# Designing a minibinder against a PRC-barrel domain containing protein

The binder covers a patch of strands and loops on a PRC-barrel domain containing protein, where acidic and basic side chains sit among exposed aromatic ones. The starting design has 75 residues and four helices.

Target: MAHTQPPIRYAPAVGELVWDRAGKRVGEVMDDQWSRYQLRLPGGGIEWHAAPADIRPATRAEVLAARVAAANAESRRRDGHR

Starting binder: SDRYLRAWFDLYVLGKAAQAAGELSDAERREIARRERAIFRKHGISEKEYNGTEITAEQREVQRAFKEAVAPYLQ

Structure prediction before any mutation:
Amino acid sequence: MAHTQPPIRYAPAVGELVWDRAGKRVGEVMDDQWSRYQLRLPGGGIEWHAAPADIRPATRAEVLAARVAAANAESRRRDGHR
Amino acid sequence: SDRYLRAWFDLYVLGKAAQAAGELSDAERREIARRERAIFRKHGISEKEYNGTEITAEQREVQRAFKEAVAPYLQ
Repeated sequence: MAHTQPPIRYAPAVGELVWDRAGKRVGEVMDDQWSRYQLRLPGGGIEWHAAPADIRPATRAEVLAARVAAANAESRRRDGHR
Repeated sequence: SDRYLRAWFDLYVLGKAAQAAGELSDAERREIARRERAIFRKHGISEKEYNGTEITAEQREVQRAFKEAVAPYLQ
């Protein structure tokens, strides 16, 4: 007999890296506000909100890709400013 | 006008109250969801617009100051 129980919710801590399905990007958890998380791009920059249902742990590949993208963006800022 | 930030103030307080309550019944979860919808209507911002807002450094500083100011009343 199947019975429905709430699944164990993924509840990342501040500082944890997550994948945001809605934004299609990796974010660092900056704050937990119960109904949604406040996230920031790795390497700094913009912040936004994501619903708990839209996030999961980021994979190692996703984290790596996000860090490469952050490094490329930083390189472009330095080249464009100097 | 900063519709995002005004909605954020109300949602932050509601969320902290929900966290403090611990395990919530189904009725309590539905009531909180109703209050969230009312907050979005009150400030004229949809959930999609709210979640899609890119938060500025100035808004972050206002958020930090608000969190400090209300912490004694939410613990």

All structures and outcomes here are computed, not measured, so real binding could differ. Each round mutates the parent sequence, meaning the best design so far, and is compared with it. Mutations are always in the binder.

## The strand and its charged neighbors

Round 1 makes E54D and I55T in the loop before helix 4. E54 rests on target I46, while I55 lies across target Q38, E47, W48 and H49. The variant scores level with the parent sequence, which stays. D54 gains a salt bridge to target R25, and T55 keeps the backbone pairing with target E47, adding a hydrogen bond. These polar gains may offset the lost isoleucine packing.

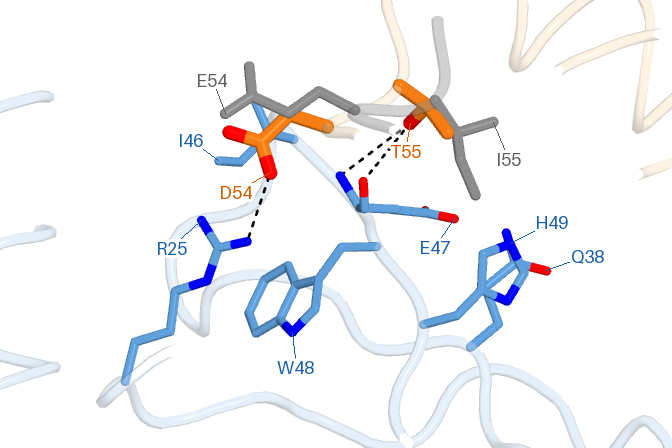
E54D and I55T near target R25 and I46 through H49, with old side chains gray, new ones orange and target residues blue. The close-ups each come from a single predicted structure, whose polar contacts are dashed; the text goes by what most predictions agree on, which may be fewer bonds.

Round 2 tries E47Y and K67F, replacing the binder's salt bridges to target R36 and D31, respectively. The pair is predicted to destabilize the complex severely. No reliable binding mode emerges, so lost charge pairing and added bulk are only suspects.

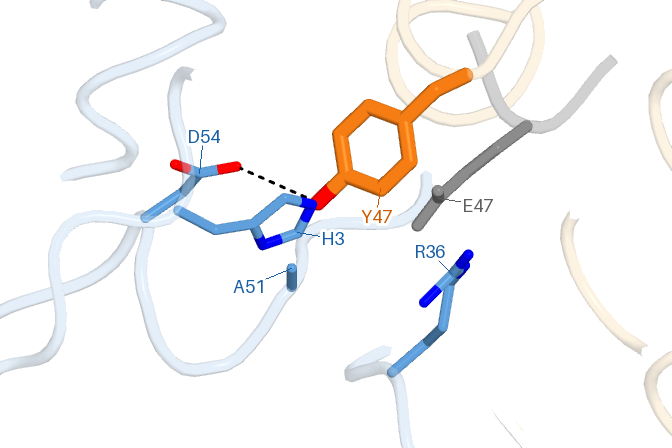
E47Y beside target R36 and A51.

Round 3 changes those positions to E47Q and K67N and adds R60Y, replacing a helix 4 arginine paired with target E47. This is computed to be unfavorable. Q47 still hydrogen bonds to target R36 and Y60 reaches target D31 and Q33, but N67 finds no lasting partner. The neutral contacts apparently cannot replace three salt bridges.

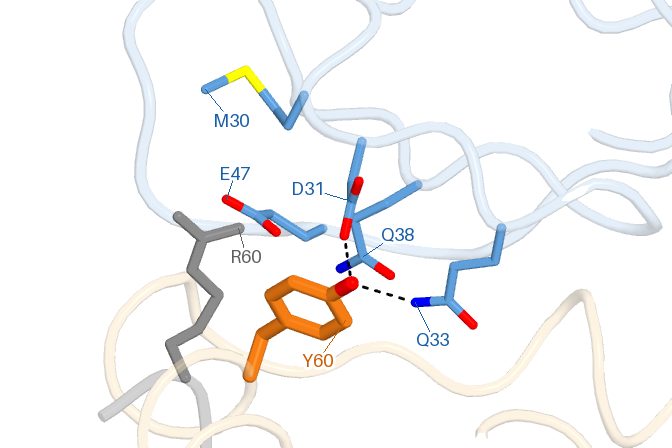
R60Y with target D31, Q33, Q38 and E47.

## Helix 1 and the aromatic contacts

In round 4 the mutations are Y4K, Y50F and N51S. All three original residues touch target H49, and the latter two also contact target R36. The result scores below the parent sequence. F50 retains its packing, but K4 disengages and S51 only grazes the surface. New backbone bonds to H49 seem insufficient to cover the side-chain losses.

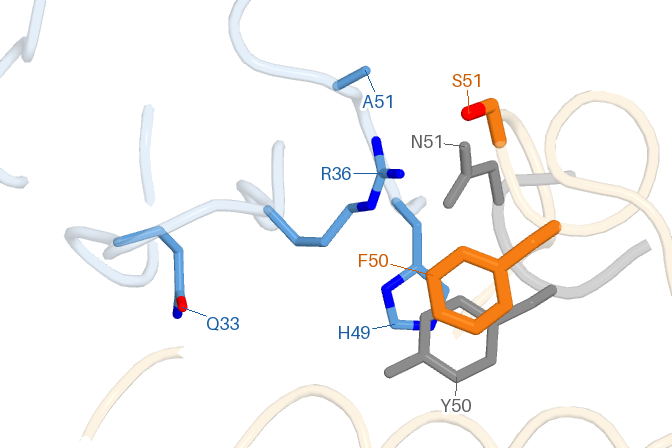
Y50F and N51S around target R36 and H49.

Round 5 combines Y12K, G15F and Q63K. Y12 leans on target Q33, G15 skims target Q33 and W34, and Q63 hydrogen bonds to target Q38. The computed effect is strongly unfavorable, with no dependable placement of the binder. A phenyl ring may not fit where glycine sat, though the three changes cannot be separated.

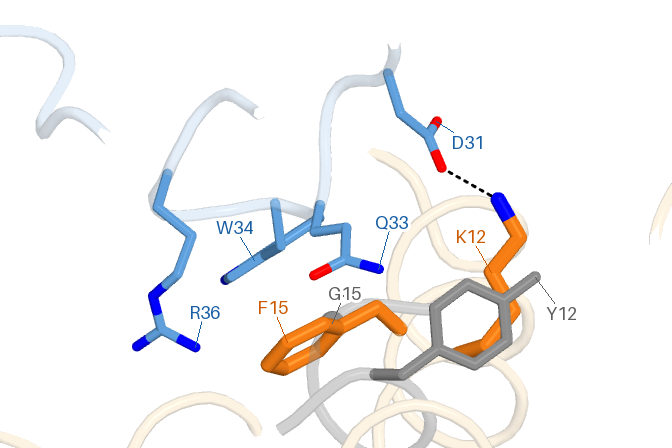
Y12K and G15F near target Q33 and W34.

## Helix 2 and the charge pairs

Round 6 introduces E36M and K67E. Binder E36, on helix 2, hydrogen bonds to target S35 and pairs with target R36, while K67 pairs with target D31. Together they are predicted to destabilize the complex. M36 merely rests against S35, and E67 puts a negative charge near D31, probably turning attraction into repulsion.

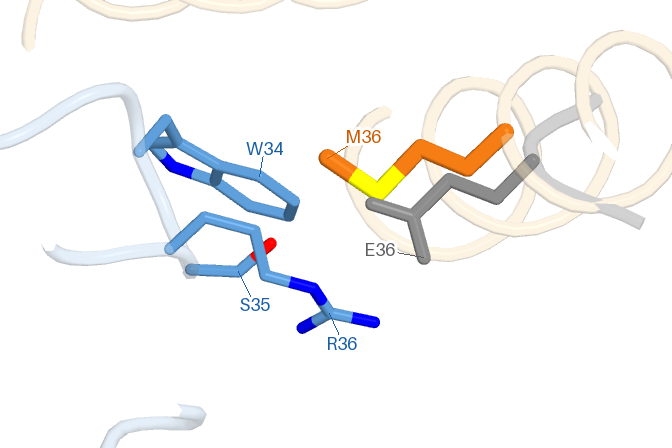
E36M facing target S35 and R36.

Round 7 pairs I32M, at a residue covering target W34, with E36L, at the acid bound to target S35 and R36. It scores below the parent sequence. M32 still covers W34, but binder L24 slips off it and L36 makes little contact. Leucine likely suits this polar spot poorly.

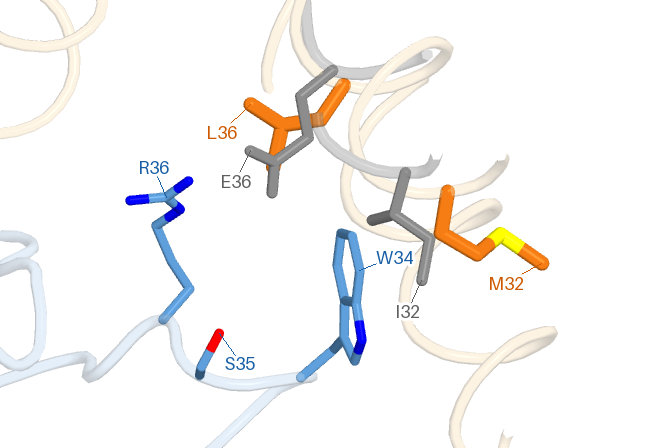
I32M and E36L beside target W34, S35 and R36.

Round 8 brings E36Y, I55R and R60H, altering the partners of target R36, the strand around W48, and E47. The variant scores far below the parent sequence. Its docking is too uncertain to read, but disturbing three anchors at once is a plausible cause.

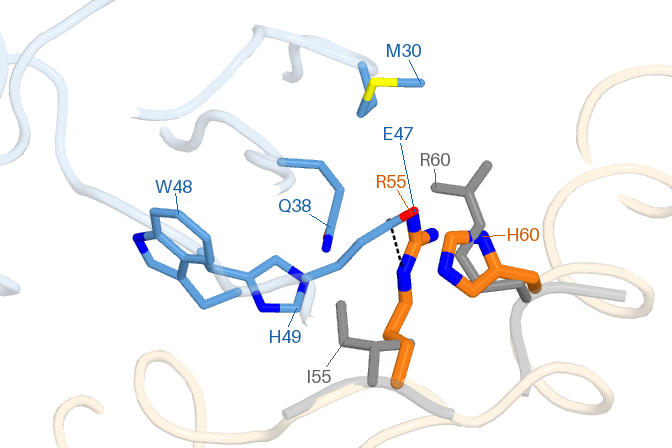
I55R and R60H near target Q38 and E47 through H49.

Round 9 applies Y4L and R60E, replacing a tyrosine bonded to target H49 and the arginine paired with target E47. This is computed to be very unfavorable. L4 loses touch with the target, and binder N51 drops its bond to target R36. E60 remains against target E47, so repulsion between the acids probably contributes.

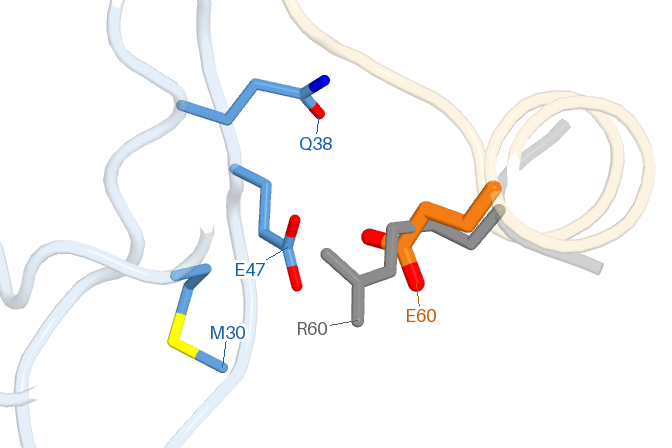
R60E next to target Q38 and E47.

Round 10 shortens two side chains with K16S and E36S. K16 only brushes target D32, whereas E36 holds target S35 and R36. The prediction is a destabilized complex. Neither serine keeps a steady contact, and binder Q19 and N51 each lose one. Serine is presumably too short, and lacks the charge, to stand in for glutamate.

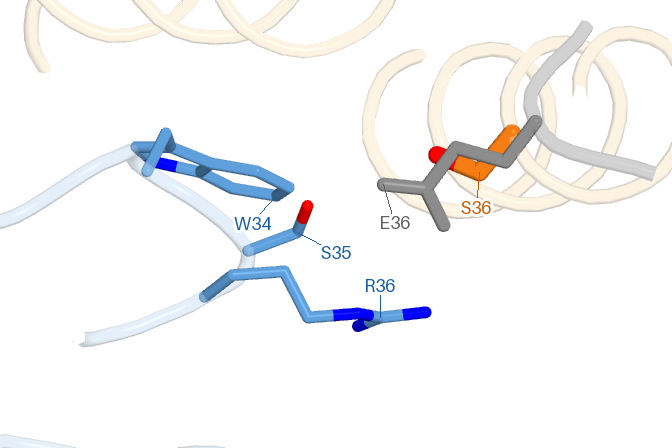
E36S with target W34, S35 and R36.

Round 11 tests E36K, again at the partner of target S35 and R36, with T53L, at a loop residue hardly touching target E47 and W48. It scores far below the parent sequence. K36 lies on target W34, binder Q19 and L24 leave that ring, and L53 makes a backbone bond to target H49. The lysine may be avoiding the positive R36.

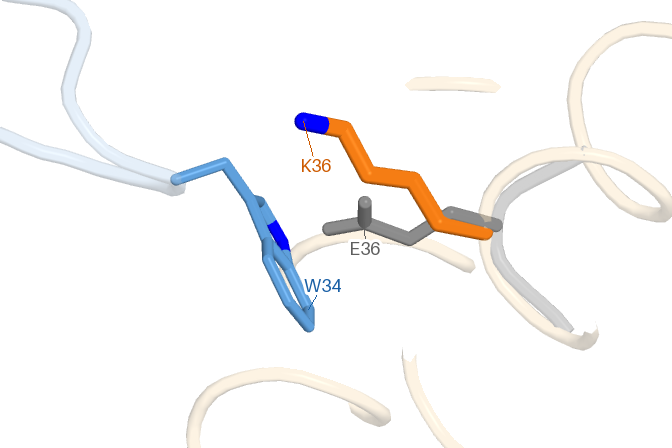
E36K and target W34, with the old binder overlaid on the new pose.

Round 12 makes L24Q, E36N and E47R, replacing a leucine on target W34 and both acids paired with target R36. The computed stability is essentially unchanged, and the parent sequence stays. The binder shifts: N36 and L11 settle on W34, and binder W8 bonds to target Q38, while Q24 and R47 have no steady partners. The acids thus seem to matter for the original arrangement, and a different one may compensate.

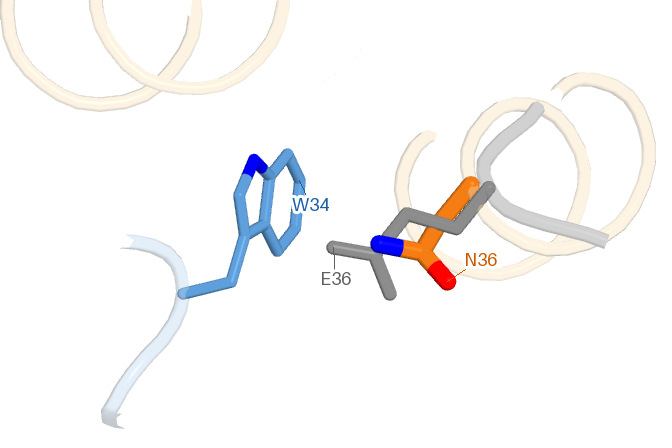
E36N and target W34, with the old binder overlaid on the new pose.

Round 13 uses E36W, F40W and R60D. E36 and R60 form salt bridges with target R36 and E47, and F40 lightly touches R36. The set is predicted to destabilize the complex greatly, and no trustworthy structure results. Crowding by two tryptophans and an acid facing target E47 could both be responsible.

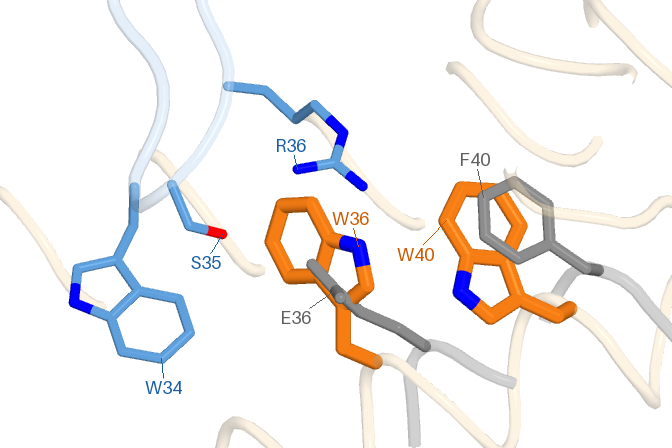
E36W and F40W near target W34, S35 and R36.

## Around target Q33, Q38 and H49

Round 14 combines W8N and Y50F. W8, on helix 1, only skirts target Q33, Q38 and H49, while Y50 sits on target R36 and H49 and hydrogen bonds to the latter. This scores above the parent sequence, and both mutations carry forward. N8 makes little contact, and F50 keeps the packing without the hydrogen bond. The contacts do not explain the gain.

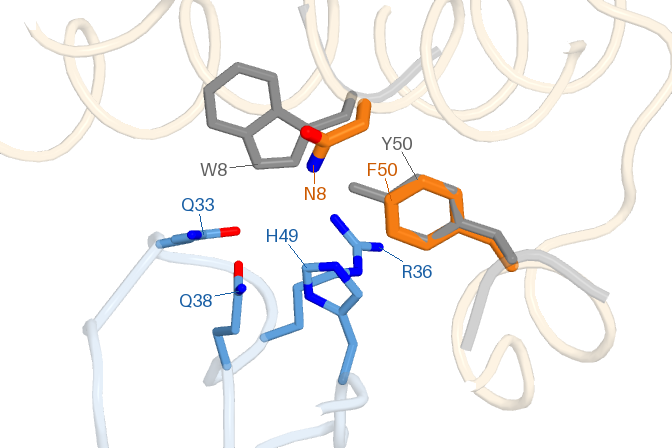
W8N and Y50F among target Q33, R36, Q38 and H49.

Round 15 makes E36D, R60K and Q63L. E36 binds target S35 and R36, R60 binds target E47 and the G45 backbone, and Q63 bonds to target Q38. The trio is predicted to stabilize the complex and is kept. D36 and K60 preserve their salt bridges, L63 has no lasting contact, and binder F40 now packs on target R36. Keeping the charges with shorter side chains may improve the fit, but no mutation is isolated.

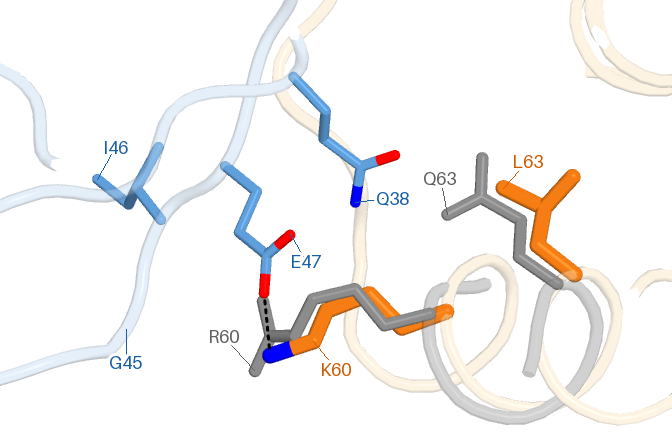
R60K and Q63L near target Q38, G45 and E47.

Round 16 tries N8Y and Q19N. N8 scarcely reaches target H49, while Q19 bonds to target D32 and touches target W34. The change is computed to be favorable, giving a new parent sequence. Y8 packs on target Q38 and H49 and hydrogen bonds to Q33 and Q38, and N19 keeps the D32 backbone bond and W34 contact. Tyrosine's combination of ring and hydroxyl may supply what both tryptophan and asparagine lacked.

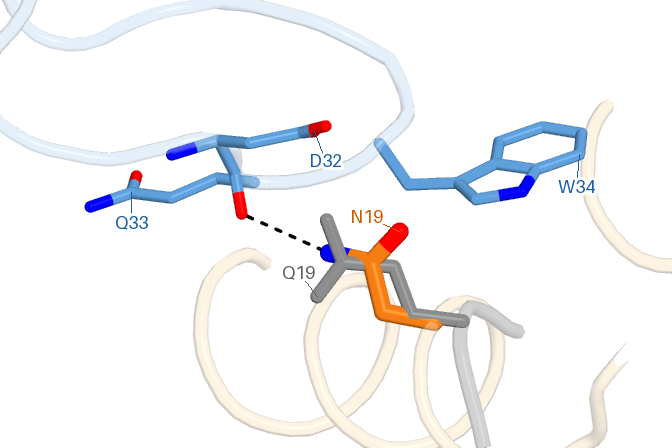
Q19N beside target D32, Q33 and W34.

Round 17 introduces Y12M and F40L, replacing rings that rest on target Q33 and R36, respectively. The variant scores far below the parent sequence. Both replacements make only glancing contact, and binder I55 leaves target Q38. Flat rings probably cover these polar side chains better than aliphatic groups do.

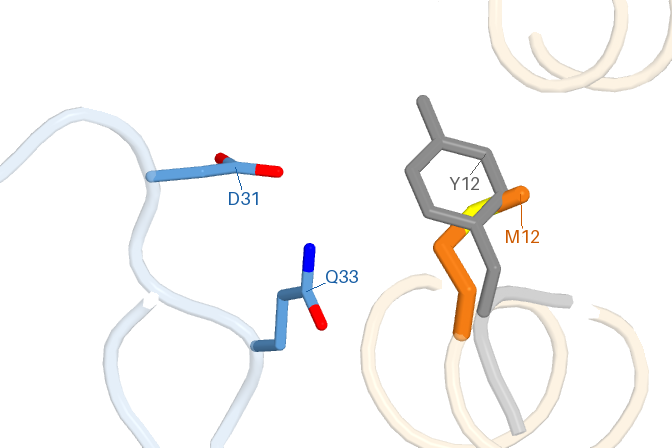
Y12M near target D31 and Q33.

## What this surface wants

The best design comes from round 16, carrying W8Y, Q19N, E36D, Y50F, R60K and Q63L. It scores far above the start, with a confidently predicted interface.

Final binder: SDRYLRAYFDLYVLGKAANAAGELSDAERREIARRDRAIFRKHGISEKEFNGTEITAEQKEVLRAFKEAVAPYLQ

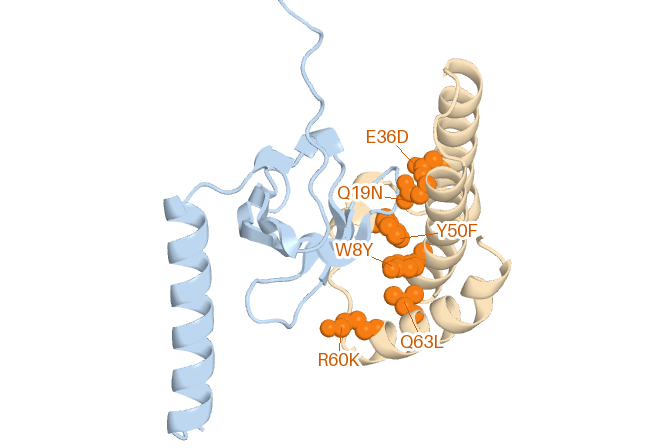
The final complex, with the target pale blue, the binder pale orange and side chains that differ from the start as orange spheres.

The predictions favor matched charges: acids at binder positions 36 and 47 for target R36, and a base at 60 for target E47. In the final model, binder K16 and E54 also pair with target D31 and R25.

They also favor aromatic cover, with binder Y8 on target Q38 and H49, Y12 on Q33, and F40 and F50 on R36. Binder A18, N19, L24, R29 and I32 surround target W34, while N51 and I55 pair through their backbones with the target strand at H49 and E47.

The predictions argue against acids at binder 60 or 67, lysine or hydrophobic residues at 36, and removing the rings at 12 and 40 together. Because every round changes several residues, these remain inferences about individual positions.